The target was the metallo-beta-lactamase domain protein from Amygdalobacter.

Target sequence: MYQLCKLAVSTPLLQVYEQKGKDSSCNSYLIDLSDAAYVIDPAWAPTIWENLADKVRLLFATHGHYDHIKECDNWRSAFPSVKLCVEKDEAEHMQHADTNVSWLFGDEVNFNAPDRLLSPNEVIQLAPEVELKLLHTPGHTPGSACYLLSTKTEGALCLFTGDTLFAGSIGRVDFPGGNAAMMKSTMDYMCSLAAEEHLPQNLPVFPGHGVSTTLELECENNLFLTGILHI

Starting nanobody, numbered sequentially along the chain: QVQLVESGGGLVQPGRSLRLSCAASGYFFFEFLMAWYRQAPGKQRELVASIAWNGLTYYADSVKGRFTISRDNGKNTVYLQMNSLKPEDTAVYYCNVNVSNYWGQGTQVTVSS

Folding the sequences together gives this model.
């Protein structure tokens, strides 16, 4: 039985659903725009989304680790018009089992190449009034990204952080392609982000693992962001 | 989906020691911060200690120097060694992973003469 959770991110035309992580699959998110849908981190088979899967156009990966993209090739096989987007520095990383760390999950998978490479700060129009902005947040992997969902009328709605930022923690930096110095810069950037992007105080953060949080709570209390714990 | 099972609590005299264990299942936890919380009757649940994936630790001031958190990533298990126990350490102890909504039944620690 599938367990979809409607998140408290709402406009009349936009709903966000969460499939909570289990076993070797991360938290995955679907942005439903009525006429189209978009998936953040294709870790679950299309069937988990029921009839919403039929209108998915793009898959966005926050990074290329196995537990985030595990189903990306199955999606594209089942729905040939569906395309996979990743940050440009992640493309090679995802295609090799040792760098995508599939071996940690008891598998050895070289995923097929992504269809679209995204650049830092690239804005993807999901609809005339709905944008998804890539924020390049390296450290966990070279091409790690957060995705900022916005509308013209509401502004910023939420941030999908993958394995860059969790409630109370951050992603580890000792897997292949991980970089502690980059993660430290990314943590500083994350705490400056509200001012730089004019984000609301209570902007929801939807991570790749664990519970949702807000950017303000993490900058105030997260032991790695406050500097109490050093990487 | 996620199960957290705490064990190792009991009734002990002041100055004695206990070792708590928490087994986590239903997910791959090697990326996560793991933590011990406690809740005394009529009080809010409070963070006692946490340990990150790389072994970095944090301790509440009330337990620093007496308690030691450790983890075994191969077993998805976190431990809390509690030395020099005091009556004020009496509480139900809970483990938690990455500040999740998953809380087991906890394990009772009672320090009384």
């Amino acid at each position: 039985m599938y367990q979809l959770c409607k998140l408290a991110v709402s406009t009349p035309l936009l709903q966000v659903y969460e499939q909570k992580g289990k076993d070797s699959s991360c938290n995955s998110y679907l942005i439903d725009l009525s006429d189209a849908a978009y998936v953040i981190d294709p870790a679950w088979a299309p069937t988990i989304w029921e009839n919403l899967a039929d209108k998915v156009r793009l898959l966005f990966a926050t990074h290329g680790h196995y537990d985030h993209i595990k189903e990306c090739d199955n999606w594209r096989s089942a729905f040939p018009s569906v395309k996979l987007c990743v940050e440009k520095d992640e493309a090679e990383h995802m295609q090799h089992a040792d760098t995508n760390v599939s071996w940690l999950f008891g598998d050895e998978v070289n995923f097929n190449a992504p269809d679209r490479l995204l650049s830092p700060n690239e804005v993807i129009q999901l609809a005339p009034e709905v944008e998804l902005k890539l924020l390049h947040t390296p450290g966990h992997t070279p091409g790690s990204a957060c995705y900022l969902l916005s509308t013209k009328t509401e502004g910023a709605l939420c941030l999908f952080t993958g394995d860059t930022l969790f409630a109370g923690s951050i992603g580890r930096v000792d897997f292949p392609g991980g970089n502690a110095a980059m993660m430290k810069s990314t943590m500083d950037y994350m705490c400056s982000l509200a001012a730089e992007e004019h984000l609301p105080q209570n902007l929801p953060v939807f991570p790749g693992h664990g519970v949702s949080t807000t950017l303000e709570l993490e900058c105030e209390n997260n032991l790695f962001l406050t500097g109490i714990l050093h990487i | 989906q996620v199960q957290l099972v705490e064990s190792g609590g009991g009734l002990v005299q002041p100055g004695r020691s206990l070792r708590l264990s928490c087994a986590a299942s239903g997910y791959f936890f090697f990326e996560f911060l793991m933590a011990w919380y406690r809740q005394a009757p009529g009080k809010q649940r409070e963070l006692v200690a946490s340990i990150a994936w790389n072994g970095l630790t944090y301790y509440a001031d009330s337990v620093k120097g007496r308690f030691t958190i450790s983890r075994d990533n191969g077993k998805n298990t976190v431990y809390l060694q509690m030395n020099s126990l005091k009556p004020e350490d009496t509480a139900v102890y809970y483990c938690n992973v990455n500040v999740s909504n998953y809380w087991g039944q906890g394990t009772q620690v009672t320090v009384s003469s």

All structures and binding effects described here were predicted by computation, and none was measured experimentally.

The first variant carried two swaps in the binder's CDR1, F to R at position 30 and E to D at position 31. The starting design could not be placed reliably on the target, so neither original residue had known partners. Predicted binding was reduced. The variant's placement was also uncertain, leaving no structural explanation.

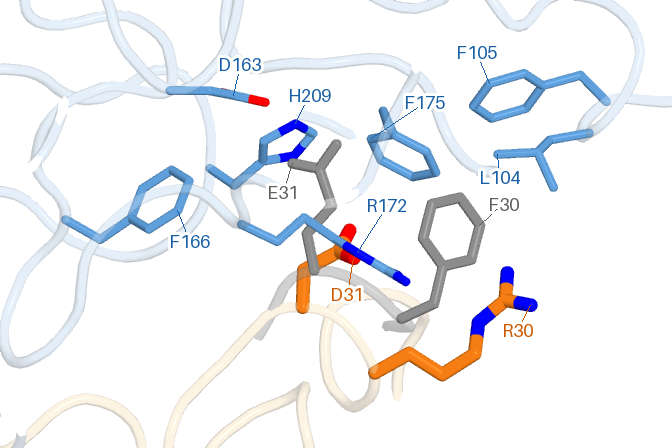
The swaps at positions 30 and 31, with old side chains in gray, new ones in orange, and target residues including F105, D163, R172 and F175 in blue. Each close-up shows one of several predicted models, with close polar atoms joined by dashes; the text follows the consensus of the predictions, so the two can differ.

The next variant changed F to K at position 28, another CDR1 site without assigned contacts. This reduced predicted binding. No dependable binding mode emerged, although the result may reflect a preference for a hydrophobic ring over a flexible, charged side chain.

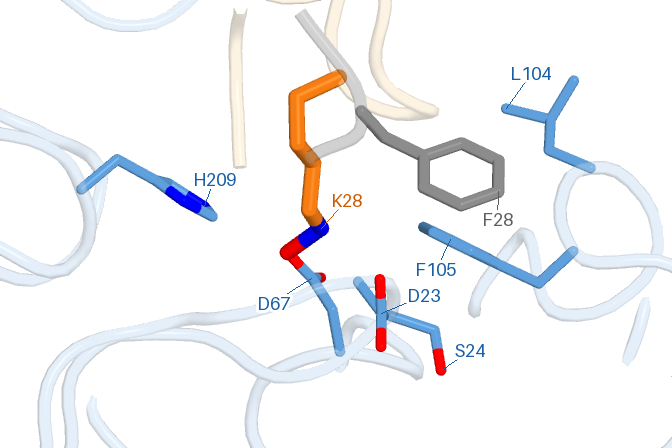
F to K at position 28, shown with target D23, S24, D67, F105 and H209.

Returning to the starting F30, whose partners were unknown, a variant swapped F to Y at position 30. Predicted binding was essentially unchanged, and the starting design was kept. The added hydroxyl seemed tolerated, but the complex remained too uncertain to show why.

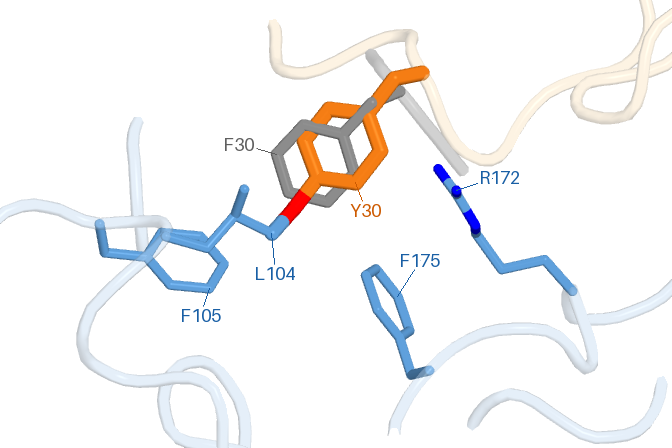
F to Y at position 30, shown with target L104, F105, R172 and F175.

F to M at position 30 was then combined with W to Q at position 53, in CDR2. Neither original ring had an established contact. The pair reduced predicted binding. With the binder still unsettled on the target, lost aromatic surface at either site was only a possible cause.

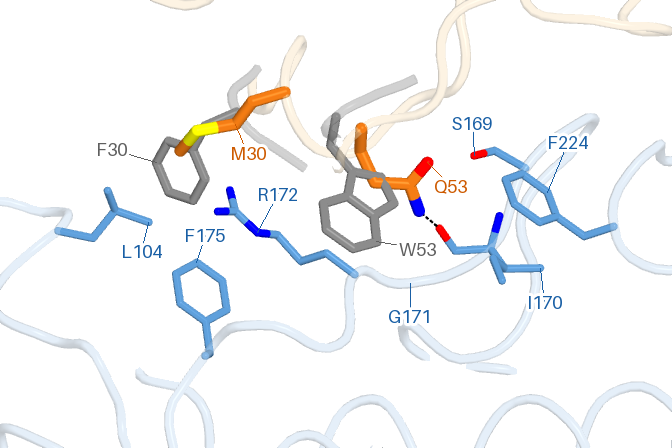
The swaps to M30 and Q53, shown with target L104, G171, R172, F175 and F224.

At the same two sites, another variant made F to H at position 30 and W to Q at position 53. Again predicted binding was reduced, and no trustworthy contacts appeared. The shared Q53 might have explained both results, but it was never tested alone.

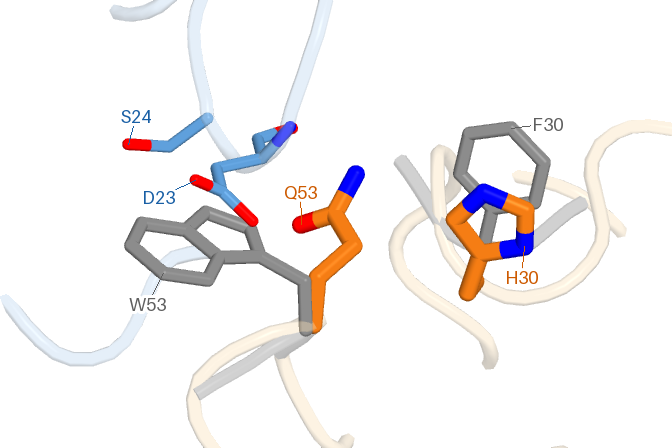
The swaps to H30 and Q53, with the earlier binder superimposed on the variant's pose and target D23 and S24 drawn.

Two CDR2 residues without defined partners were changed next, W to M at position 53 and L to F at position 56. The variant showed reduced predicted binding. Its orientation was unresolved, so it was unclear whether removing one ring or adding the other mattered.

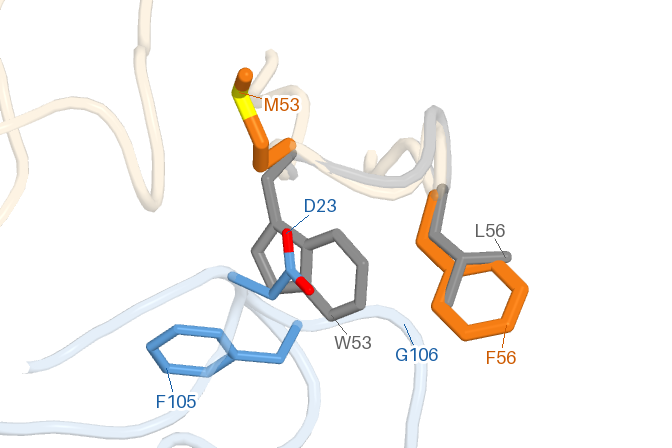
The swaps to M53 and F56, with the earlier binder overlaid on the variant's pose and target D23, F105 and G106 drawn.

G to D at position 26, in CDR1, was paired with S to N at position 50, in CDR2. The original small residues had no assignable contacts. Predicted binding was reduced relative to the starting design. Both swaps added bulk, but the model was too doubtful to reveal any crowding.

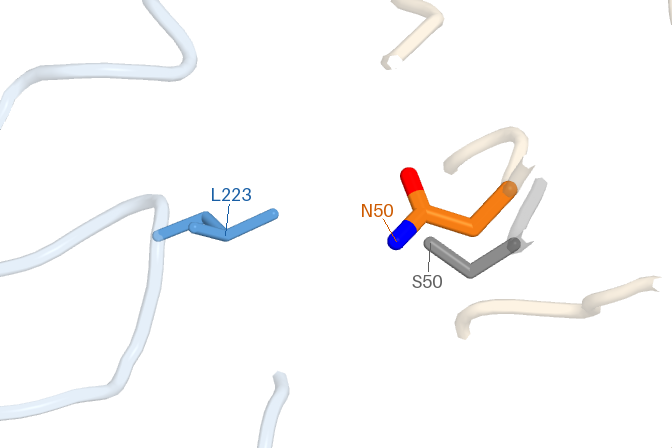
S to N at position 50, shown with target L223.

In CDR3, a variant introduced S to R at position 100 and N to S at position 101, where the old residues likewise lacked known partners. Predicted binding was greatly improved, and this became the best design so far. The binder now adopted a well-defined position. Its R100 formed a salt bridge with target E218, lay against target A167 and L217, and made a main-chain hydrogen bond with A167. Its S101 rested on target G210 and hydrogen-bonded to the backbone of target V211. Arginine's long stem and charged tip plausibly suited this mixed hydrophobic and acidic patch, while serine fitted close to the neighboring loop. Their separate contributions were not established.

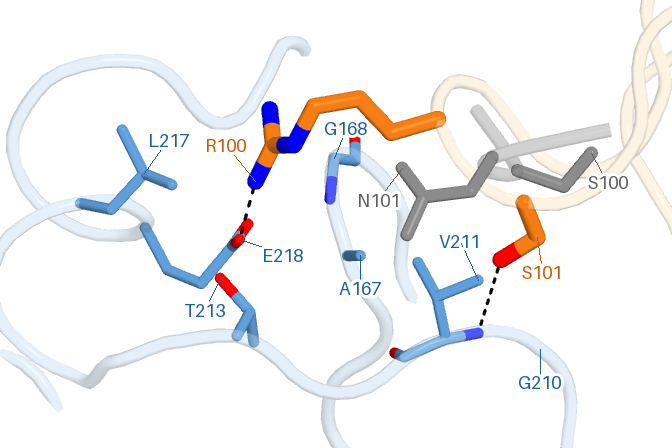
The swaps to R100 and S101, with the earlier binder superimposed on the variant's pose and target A167, G210, V211, L217 and E218 drawn.

On this background came W to E at position 53 and S to T at position 101. Binder W53 had lain against target G171, R172 and F224, while binder S101 had engaged target G210 and V211. Predicted binding was sharply reduced. The defined binding mode disappeared. Glutamate may have been a poor substitute for the broad indole, even with target R172 nearby, or threonine's extra methyl may have crowded CDR3.

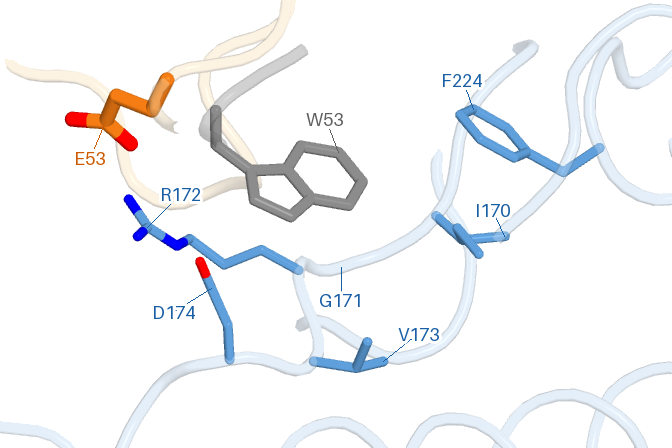
W to E at position 53, with the variant overlaid on the earlier design's pose and target G171, R172, D174 and F224 drawn.

The following variant swapped F to W at position 28 and E to V at position 31. Binder F28 had contacted target D23, S24 and F105. Binder E31 had touched target F175 and sat near the like-charged target D67 and D163. A large reduction in predicted binding followed. Binder W28 kept the same partners, but V31 only grazed target R172 and F175, and the unchanged binder F30 lost contact with target F105 and F175. A bulkier ring or a shorter, branched residue may have disturbed CDR1 packing, outweighing any relief of charge repulsion.

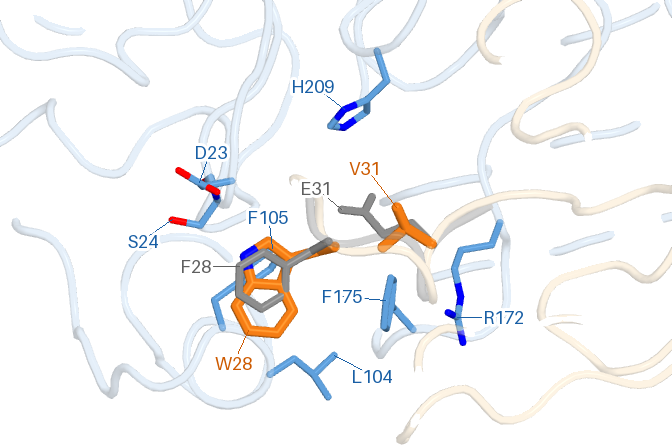
The swaps to W28 and V31, shown with target D23, S24, F105, R172 and F175.

A single CDR3 swap came next, V to G at position 99. The valine had been seated against target G168, S169 and L223. Predicted binding was improved, making this the best design so far, with R100 and S101 retained. Binder G99 only brushed target A167, G168 and S169, but CDR1 contacts shifted. Binder F28 left target D23 and gained target D67 and H209, and binder E31 now lay against target R172. Removing the side chain may have given the binder room or backbone freedom to settle more closely elsewhere.

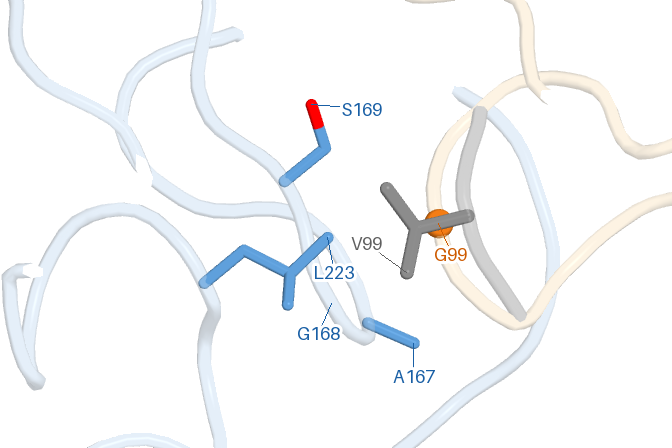
V to G at position 99, shown with target A167, G168, S169 and L223.

Another variant changed only W to F at position 53, where the indole contacted target G171, R172 and F224. This swap reduced predicted binding. Binder F53 touched target R172 and D174 but no longer G171 or F224, and the newly gained contacts of binder F28 and E31 were lost. The smaller ring apparently could not span the same surface, consistent with the reductions in every other variant that replaced W53.

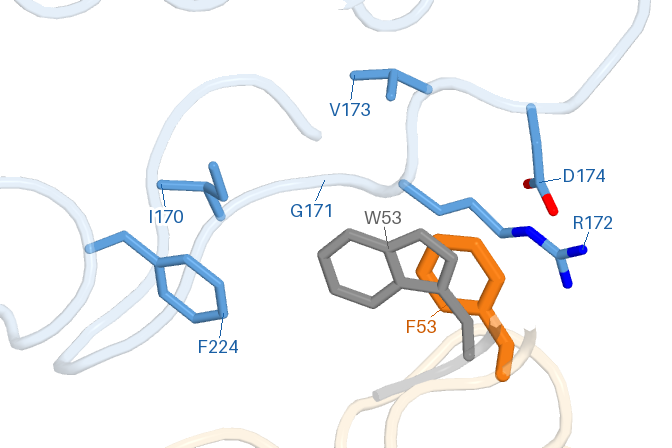
W to F at position 53, shown with target G171, R172, D174 and F224.

L to I at position 56 was tested together with S to N at position 101, which restored the starting residue. Binder L56 had only skimmed target H230, whereas binder S101 lay against target G210 and V211 and bonded to the V211 backbone. Predicted binding was strongly reduced. Binder I56 remained peripheral, near target H230 and I231. Binder N101 hydrogen-bonded to the backbones of target A167 and V211 but no longer packed against V211. Binder F28 regained target D23, yet binder N98 lost its hydrogen bond to the target H209 backbone, and binder Y102 lost its packing against target G210. The larger asparagine probably displaced its CDR3 neighbors, although an effect of I56 could not be excluded.

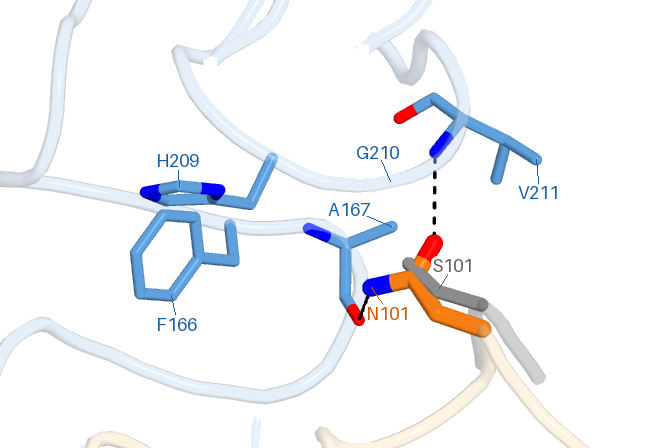
S to N at position 101, shown with target A167, H209, G210 and V211.

At the end of CDR2, a variant swapped Y to L at position 58. The tyrosine had rested on target I228 and L229. The result was reduced predicted binding. Binder L58 kept both partners, but the binder's framework residue L47 lost contact with target L223. The flat ring may have supported this edge of the interface better than a smaller, branched side chain.

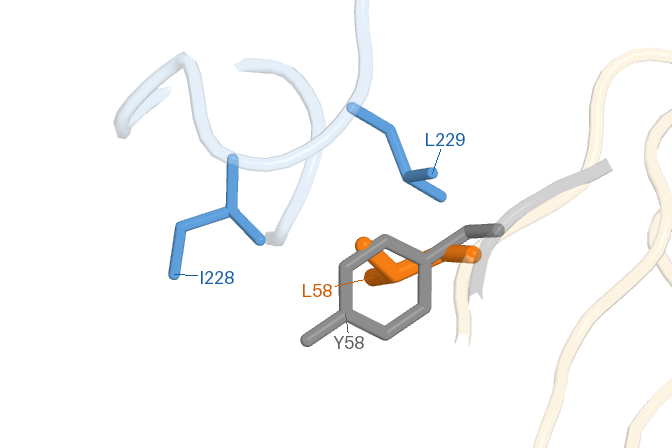
Y to L at position 58, shown with target I228 and L229.

Y to M at position 27, in CDR1, was combined with R to H at position 100. Binder Y27 had contacted target G21, K22 and D23 and both touched and hydrogen-bonded to target H209. Binder R100 had engaged target A167 and L217, hydrogen-bonded to target T213 and paired with target E218. Predicted binding was reduced by a wide margin. The binder could no longer be positioned reliably. Methionine lacks tyrosine's ring and hydroxyl, and histidine is shorter than arginine and mostly neutral, so either swap could have removed an anchor.

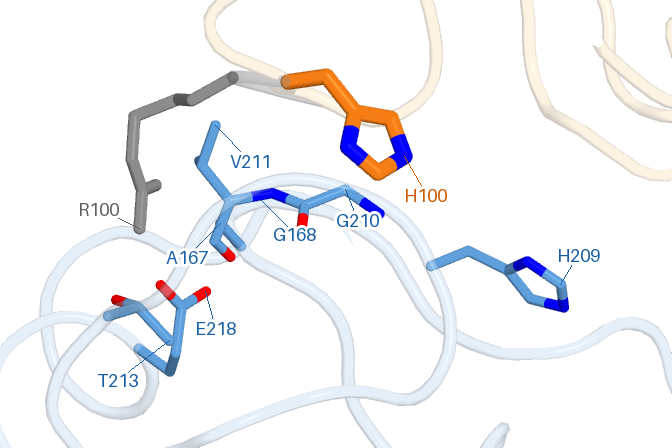
R to H at position 100, with the variant superimposed on the earlier design's pose and target A167, V211, T213 and E218 drawn.

The best design overall carried G99, R100 and S101. Its predicted binding was greatly improved over the start, and its interface was modelled with confidence.

Final sequence: QVQLVESGGGLVQPGRSLRLSCAASGYFFFEFLMAWYRQAPGKQRELVASIAWNGLTYYADSVKGRFTISRDNGKNTVYLQMNSLKPEDTAVYYCNVNGRSYWGQGTQVTVSS

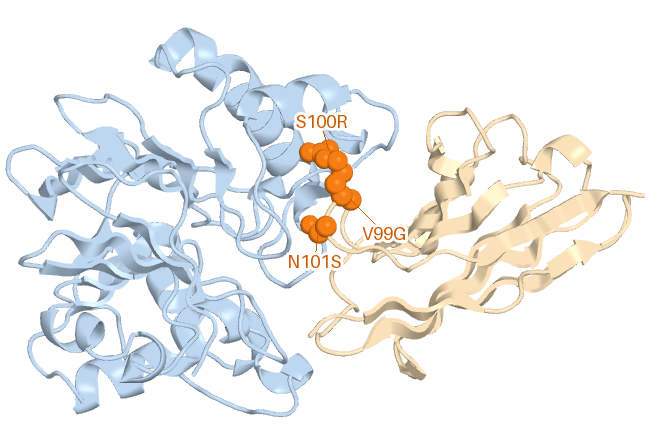
The final complex, with the target in pale blue, the binder in pale orange, and side chains differing from the start as orange spheres.

The predictions favored a CDR3 with glycine at 99, a long positive side chain at 100 reaching target E218, and a small polar residue at 101 beside target G210 and V211. The flanking binder N98 and Y102 added hydrogen bonds to the target backbone. Support for R100 and S101 came only from paired swaps.

Aromatic binder residues carried much of the remaining modelled interface: Y27 at target H209, F28 and F30 around target F105, F32 at target F166, W53 across target G171, R172 and F224, and Y58 on target I228 and L229. Binder L33 and L47 added hydrophobic contact at target F224 and L223, respectively. Single swaps argued against lysine at binder position 28, valine at 99, phenylalanine at 53 and leucine at 58. Paired swaps suggested caution about enlarging binder position 101, shortening 100, or replacing E31 solely because it sat near the target's acidic residues.